# Side-chain replacements in a minibinder against a class I SAM-dependent methyltransferase

Target, a class I SAM-dependent methyltransferase: MTDAVRAPAGTYTDAPLTYWDNRHRERDDLASGGHIGLDRPGNEIFYAIRLGQLLTLIGDLSSPAAPLFVLDAGCGKGHFARSLARCGHHVDAFDASEEAVRHARTTGGGPRYRVAALDEWRSPWLYDVVMCVDVLFHVLEDAAWAASLRNLASLVRITGRLIVTDENTDEPVPRGDYILHRPVAAYRAELEPLGLSHTLFRPYGFRENRVGFHVFTRTR

Starting binder, 86 residues: KKKIKKLKKKLKKQFDELEKIVDEIDEIEEKIDKIEDKKSKDKKKDHKDDEKLLEKLKKEARKLQRTIIILRIQIEMMVDKIQKDK

Structure prediction before any mutation:
């Protein structure tokens, strides 16, 4: 039964917080498989793998280690944003969850954290890198997904990159009540008219997880 | 080299100045949001002065970011030249 399609469209604003907590909690609760530590060590490894991949994806933009302008859209508690700030980058970060942002601000570490929705972030400048990690496949309504994606794309400087994560599929793939993976063709349809071209897919390489980084470069 | 070090120091100063402008923008935006939340129906308030200041600060931030990017490119070009001369 696919009751997820019948979920109220008004749940969009809860997705980023729900995604953060549900992903960690769901894997722990579903430890019935016993495959990989869905406990704290497993979460540490998963975070480290994603961070390592992310750092290599932006490393060539920062040679010779000159700072970049980075936006972490849907930053949660700020793990990625803080790591990039420690590398010396100027990092803005936002999440729709007030609780996640409060925790991120308490931890600190250099990023400027704000509460905002994906389609509402505004900035007086453009970014070298806009990243949105493990967020967009929780935006179930197509109109909200497209509006969010277009807003993030508008924040990318010419020659900059938009980095989003999703599966690399040819067809939409719903999973449970809160996940819809969209194919790269759907991303291209929204992004190519805005001057962003898909240049790379890099899977996380974490156990059976099929999500990875889609990199779009802005050429115009 | 000494030229690159000077440019990096200038770059740092520009980032520090940008941070100050962003803080001011954040304060003004928070002020506007709080007034709209509490007694938001009076749109004739003195928000016009705050909105004009906000637009001026945003324009200044964009110019400062452009300066930062130019400095970054200059540093990258000088480093590339040194590596090629090896």
């Amino acid at each position: 039964m696919t009751d997820a399609v019948r979920a109220p469209a008004g749940t969009y604003t809860d997705a980023p917080l729900t995604y953060w907590d549900n992903r960690h909690r769901e894997r722990d609760d579903l430890a019935s498989g016993g495959h990989i530590g869905l406990d704290r060590p497993g979460n540490e490894i998963f975070y480290a793998i994603r961070l390592g991949q992310l750092l290599t994806l932006i490393g060539d933009l920062s040679s010779p280690a000159a700072p970049l302008f980075v936006l972490d859209a849907g930053c949660g508690k700020g793990h990625f944003a803080r790591s990039l700030a420690r590398c010396g980058h100027h990092v803005d970060a936002f999440d729709a969850s007030e609780e996640a942002v409060r925790h991120a601000r308490t931890t600190g570490g250099g990023p400027r954290y704000r509460v905002a929705a994906l389609d509402e972030w505004r900035s007086p400048w453009l970014y070298d890198v806009v990243m949105c990690v493990d967020v967009l496949f929780h935006v179930l309504e197509d109109a909200a997904w497209a509006a969010s994606l277009r807003n993030l794309a508008s924040l990318v400087r010419i020659t900059g990159r938009l980095i989003v994560t999703d599966e690399n599929t040819d067809e939409p793939v719903p999973r449970g009540d809160y996940i819809l993976h969209r194919p790269v063709a759907a991303y291209r349809a929204e992004l190519e008219p805005l001057g962003l071209s898909h240049t790379l897919f890099r899977p996380y390489g974490f156990r059976e997880n099929r999500v990875g980084f889609h990199v779009f470069t802005r050429t115009r | 080299k000494k030229k690159i070090k000077k440019l990096k120091k200038k770059l740092k100063k520009q980032f520090d100045e940008l941070e100050k402008i962003v803080d001011e923008i954040d304060e003004i935006e928070e002020k506007i949001d709080k007034i709209e939340d509490k007694k938001s129906k009076d749109k004739k308030k003195d928000h016009k002065d705050d909105e004009k200041l906000l637009e001026k600060l945003k324009k200044e931030a964009r110019k400062l970011q452009r300066t930062i990017i130019i400095l970054r490119i200059q540093i990258e070009m000088m480093v590339d030249k040194i590596q090629k001369d090896k």

The binder began with two helices lying across strands and loops of the target. Its F15, L18, V22, A61, Q65 and I68 covered a largely nonpolar patch formed by target P67, F69, H90, P124 and W125. Acidic residues on helix 1 paired with target R112 and R114, while binder R72 on helix 2 paired with target D128.

Nothing was measured in the lab: every structure and outcome here was a computed prediction. Each variant was made from, and compared with, the best design up to that point, called the working design. Replacements always refer to binder residues.

## 1. D26→Y and Q65→V

D26, on helix 1, formed salt bridges with target R112 and R114. Q65, on helix 2, lay against target F69 and W125 and hydrogen-bonded to the backbone of L126. In this variant, the binder's predicted hold on the target was essentially unchanged, and the starting binder remained the working design.

Y26 rested on both arginines and hydrogen-bonded to target D92. V65 kept the aromatic contacts but, lacking a polar group, lost the backbone bond. Gains and losses may have cancelled, or both changes may have mattered little.

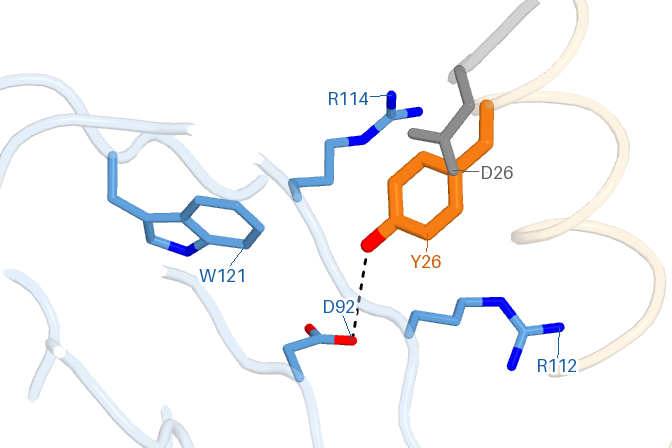
D26→Y beside target D92, R112, R114 and W121, with the old side chain in gray, the new one in orange and target residues in blue. Only one of the repeated predictions is pictured each time, with dashes for its possible hydrogen bonds; only those that persist from model to model count as bonds in the text.

## 2. V79→F

V79, late in helix 2, had no consistent contact with the target. The variant's predicted affinity was about the same as that of the working design, and it was set aside. The larger ring reached target P64, but this peripheral contact apparently added little.

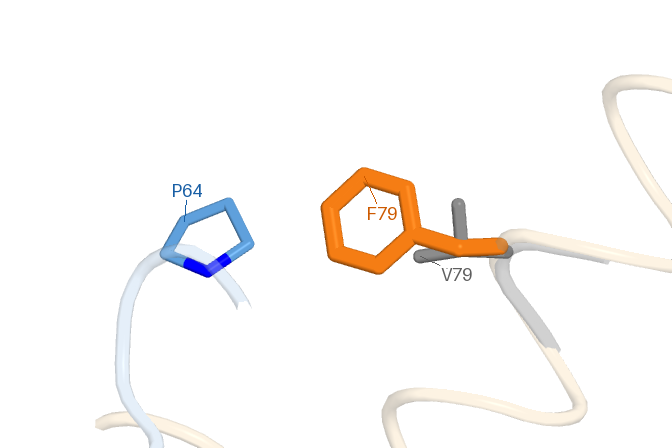
V79→F near target P64, with the old binder laid onto the new pose.

## 3. E30→D and E76→Q

E30, on helix 1, made no lasting target contact, and E76, on helix 2, only grazed target S63 and A66. Together the replacements were predicted to make a tighter binder, and this variant became the working design.

Q76 hydrogen-bonded to target S63, while D30 still had no regular partner. A neutral amide may have suited this uncharged stretch of the target better than a carboxylate, but neither replacement was tested alone.

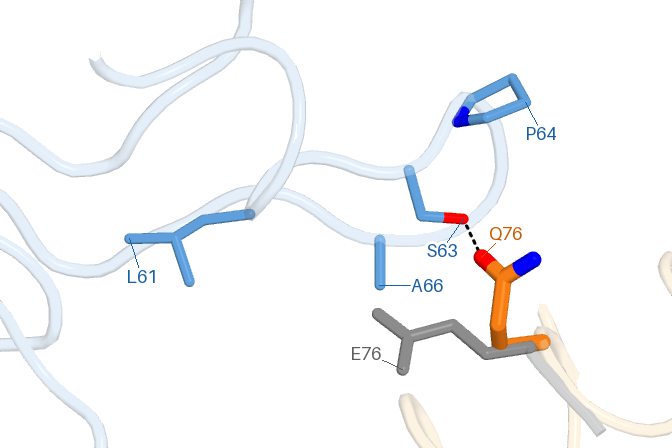
E76→Q with target L61, S63, P64 and A66.

## 4. L18→F

L18, on helix 1, sat against target F69 and W125. For predicted binding, L18→F was strongly beneficial, and it was carried forward.

F18 kept both partners and also reached target H90. Its broad, flat ring probably filled the space among these aromatic side chains better than leucine had. The surrounding contacts shifted too: binder L11 met target P67, and binder E19 and V22 settled against H90. Binder F15 lost target F69, and binder I25 and A61 lost P124.

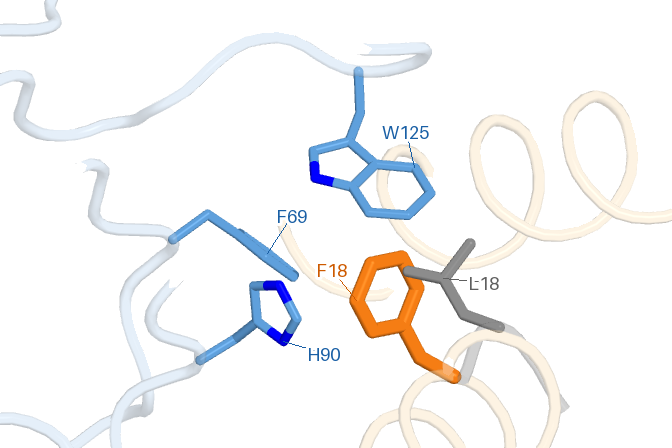
L18→F among target F69, H90 and W125.

## 5. A61→G and Q65→H

On helix 2, A61 touched target W125, while Q65 touched target F69 and bonded to the L126 backbone. Predicted affinity for this variant went up, and both replacements entered the working design.

H65 kept the backbone hydrogen bond and lay against both F69 and W125, whereas G61 only brushed W125. Histidine offers an aromatic face and polar nitrogens together, which plausibly suited the spot, though its share could not be separated from that of glycine. Elsewhere, binder D26 traded its salt bridge with target R112 for one with R105, and binder D33 paired with target R114. Binder R62 lost a bond to the target P124 backbone.

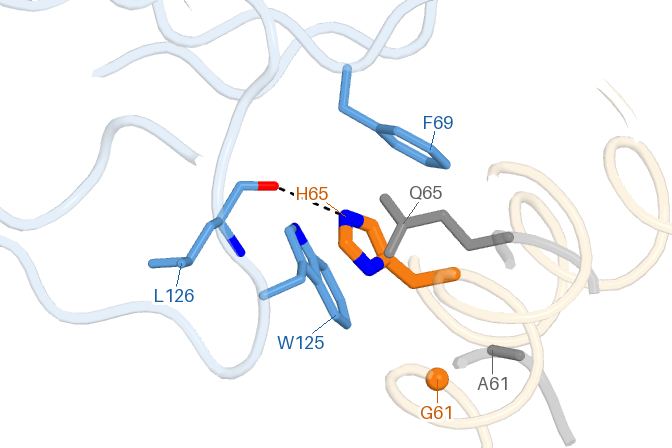
Q65→H and A61→G with target F69, W125 and L126.

## 6. F15→E and G61→N

F15, on helix 1, covered target P67 and H90, and G61 sat at the fringe of target W125. Introduced into the working design, the pair greatly loosened predicted binding and was discarded.

No reliable pose emerged, so the new contacts were unknown. Glutamate may have put a charge where a nonpolar surface needed covering, and asparagine may have crowded W125. Either or both could have been responsible.

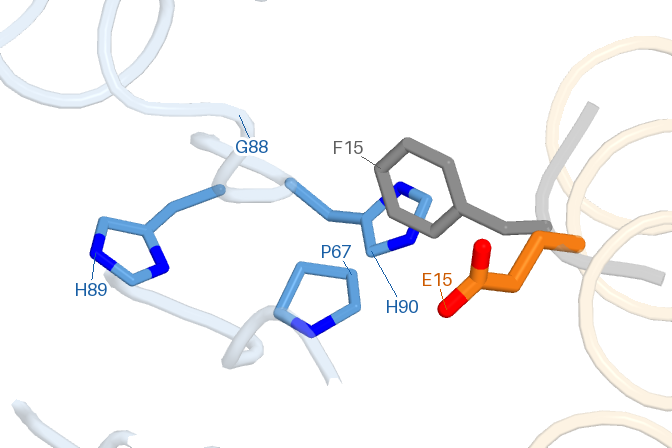
F15→E with target P67, G88, H89 and H90.

## 7. I35→L and I69→V

I35, on helix 1, had no stable target contact. Binder I69, on helix 2, touched target F69 and R157. The binder's modelled grip was about the same in this variant, and the working design stood.

L35 also stayed off the target. The shorter V69 kept R157 but no longer reached target F69, suggesting that this particular contact was dispensable.

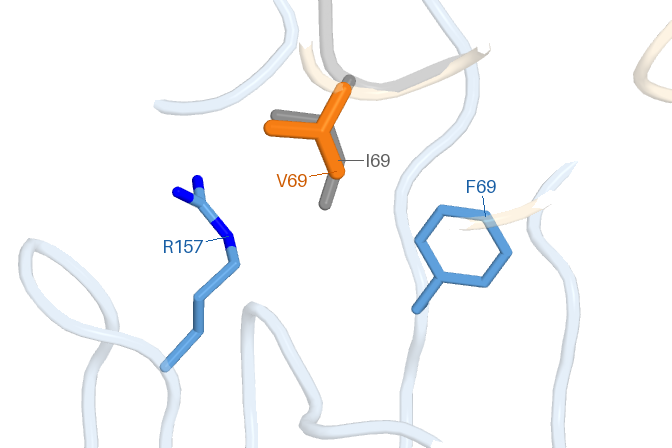
Binder I69→V with target F69 and R157.

## 8. E36→Y

E36, on helix 1, did not engage the target consistently. The variant's computed affinity seemed no different from that of the working design, and it was not kept. Y36 found no partner either, so its ring had nothing to bury against. The contact between binder L11 and target P67 lapsed without evident cost.

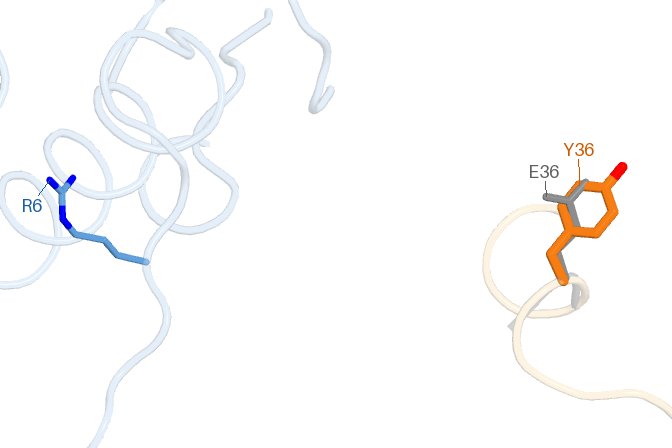
E36→Y shown with target R6.

## 9. K10→L and R62→A

K10, early in helix 1, had no regular target contact, and R62, on helix 2, leaned on target P124. The pair was predicted to make the binder neither tighter nor looser, and was not adopted.

L10 stayed clear of the target, and A62 still touched P124. The part of the side chain nearest the backbone was probably enough for that contact.

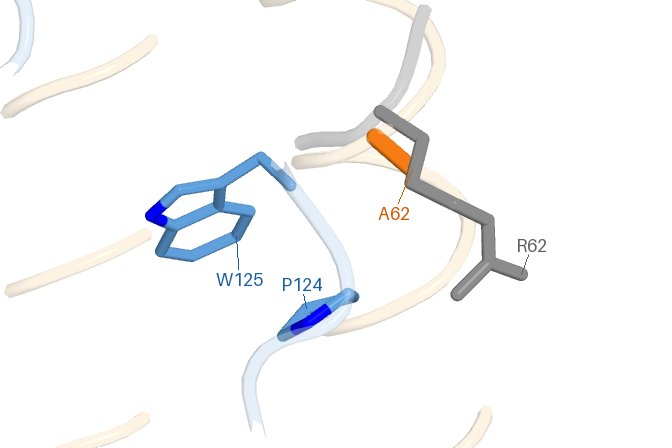
R62→A with target P124 and W125.

## 10. D30→Q and H65→I

In the working design, D30 had by now formed salt bridges with target R105 and R114. H65 lay against target F69 and W125 and bonded to the L126 backbone. For predicted binding, the two replacements together were detrimental, and both were dropped.

Q30 had no steady partner, and I65 kept the aromatic contacts without the hydrogen bond. The nearby charge network also rearranged: binder D33 lost target R114, and binder D26 switched from R105 back to R112. Lost polar interactions were a likely cause, but the blame could not be divided. Variant 1 had given up the same backbone bond without a net penalty, so that loss alone might not explain the result.

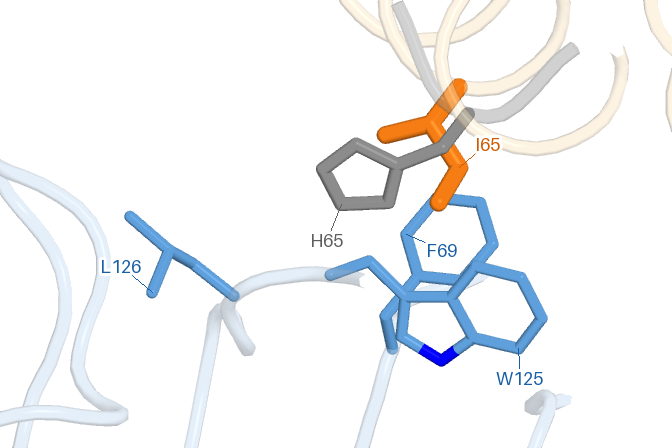
H65→I with target F69, W125 and L126.

## 11. E19→R

E19, on helix 1, rested on target H90 and hydrogen-bonded to it. Predicted affinity for the variant stayed about level, and E19 was retained.

R19 also bonded to H90 and reached the backbone of target G110, while binder L11 lost target P67. Since either charge was tolerated, hydrogen bonding may have mattered more here than the sign of the charge.

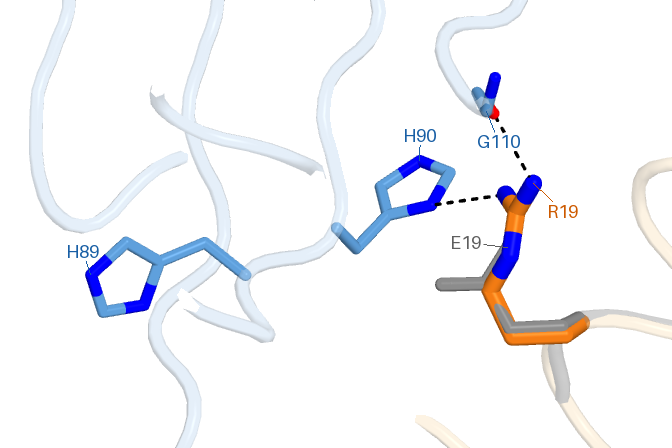
E19→R with target H89, H90 and G110.

## 12. F18→E and D30→E

F18 sat among target F69, H90 and W125, and D30 paired with target R105 and R114. Built into the working design, these replacements sharply weakened predicted binding and were rejected.

The complex had no dependable pose from which to read contacts. F18→E was the likelier cause, since it put a charge into the aromatic patch, whereas D30→E kept its charge and restored the starting residue. This variant did not separate the two, however.

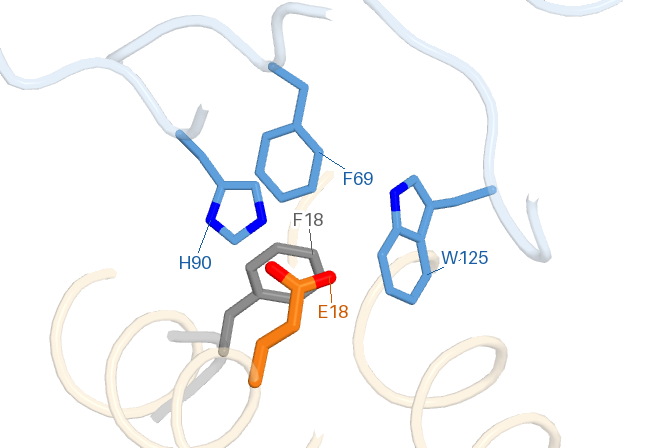
F18→E with target F69, H90 and W125.

## 13. Q14→K and E36→Y

Neither Q14 nor E36, both on helix 1, had a lasting target contact. The binder's predicted hold was effectively unchanged, and so was the working design. K14 and Y36 likewise made no steady contact. As in variant 8, changes away from the contact surface seemed to count for little.

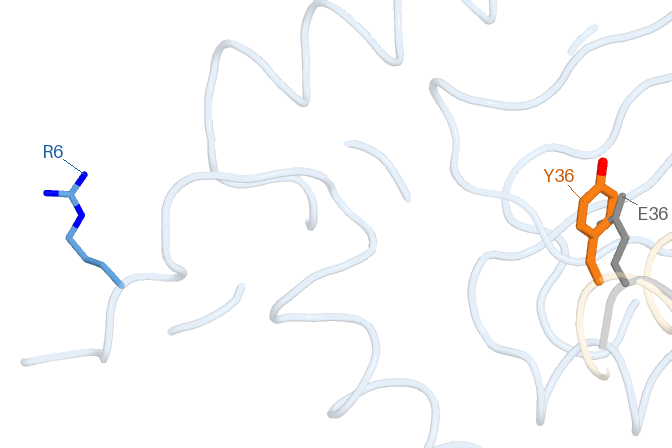
E36→Y shown with target R6.

## 14. H65→Y and R72→Y

H65 touched target F69 and W125 and bonded to the L126 backbone. R72, further along helix 2, touched target A66, bonded to the P67 backbone and formed a salt bridge with D128, though it lay near the like-charged R157. The variant's predicted affinity was far lower than that of the working design, and it was abandoned.

The binder adopted a different pose. Y72 took over the former contacts of H65, and Y65 moved to target P124. Losing the arginine's polar anchor, adding bulk at position 65, or both may have driven the shift. Recreating the local contacts with another residue did not make up for it.

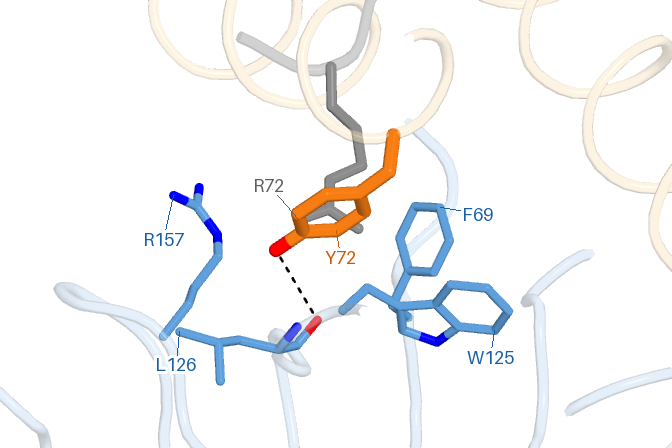
R72→Y with target F69, W125, L126 and R157, with the old binder laid onto the new pose.

## 15. R62→A

R62 rested against target P124. Its replacement alone was predicted to leave binding neither tighter nor looser, and it was not carried forward.

A62 kept the contact, and binder E29 gained packing against target R114. This agreed with variant 9 and suggested that the arginine's charged tip contributed little.

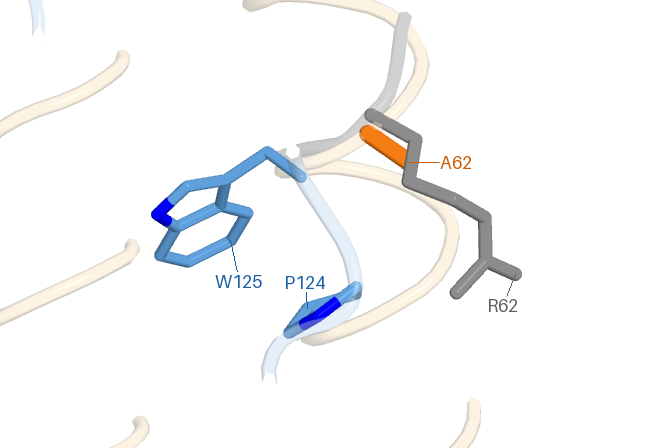
R62→A with target P124 and W125.

## The best design and what the target favors

The best design was variant 5, which carried L18→F, E30→D, A61→G, Q65→H and E76→Q. It had a confidently modelled interface and was predicted to bind far better than the starting binder.

Its sequence: KKKIKKLKKKLKKQFDEFEKIVDEIDEIEDKIDKIEDKKSKDKKKDHKDDEKLLEKLKKEGRKLHRTIIILRIQIQMMVDKIQKDK

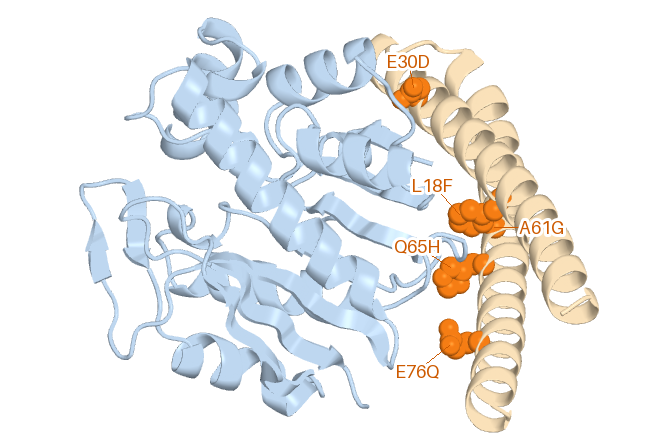
The whole final complex, with the target in pale blue, the binder in pale orange and side chains that differ from the start as orange spheres.

Above all, the predictions favored nonpolar cover for target P67, F69, H90 and W125. Phenylalanine at binder position 18 gave the only gain traced to a single replacement, and it was flanked by F15, V22 and I68. On helix 2, the favored design combined a tiny residue at 61 with histidine at 65, able both to pack and to bond to the target L126 backbone. It also kept R72 paired with target D128.

Beside the patch, the predictions favored acidic binder residues at 26, 29, 30 and 33 facing target R105, R112 and R114, although tyrosine at 26 was tolerated in one early pairing. Q76 arrived with an improvement, but its hydrogen bond was not among the final contacts. Binder positions 10, 14, 19, 35, 36, 62, 69 and 79 accepted the replacements tried without benefit.

The predictions argued against variants that put an acid at binder position 15 or 18, placed tyrosines at 65 and 72, or removed the charge at 30 along with the histidine at 65. Each of these warnings came from a double replacement, so the cost of any one change remained uncertain.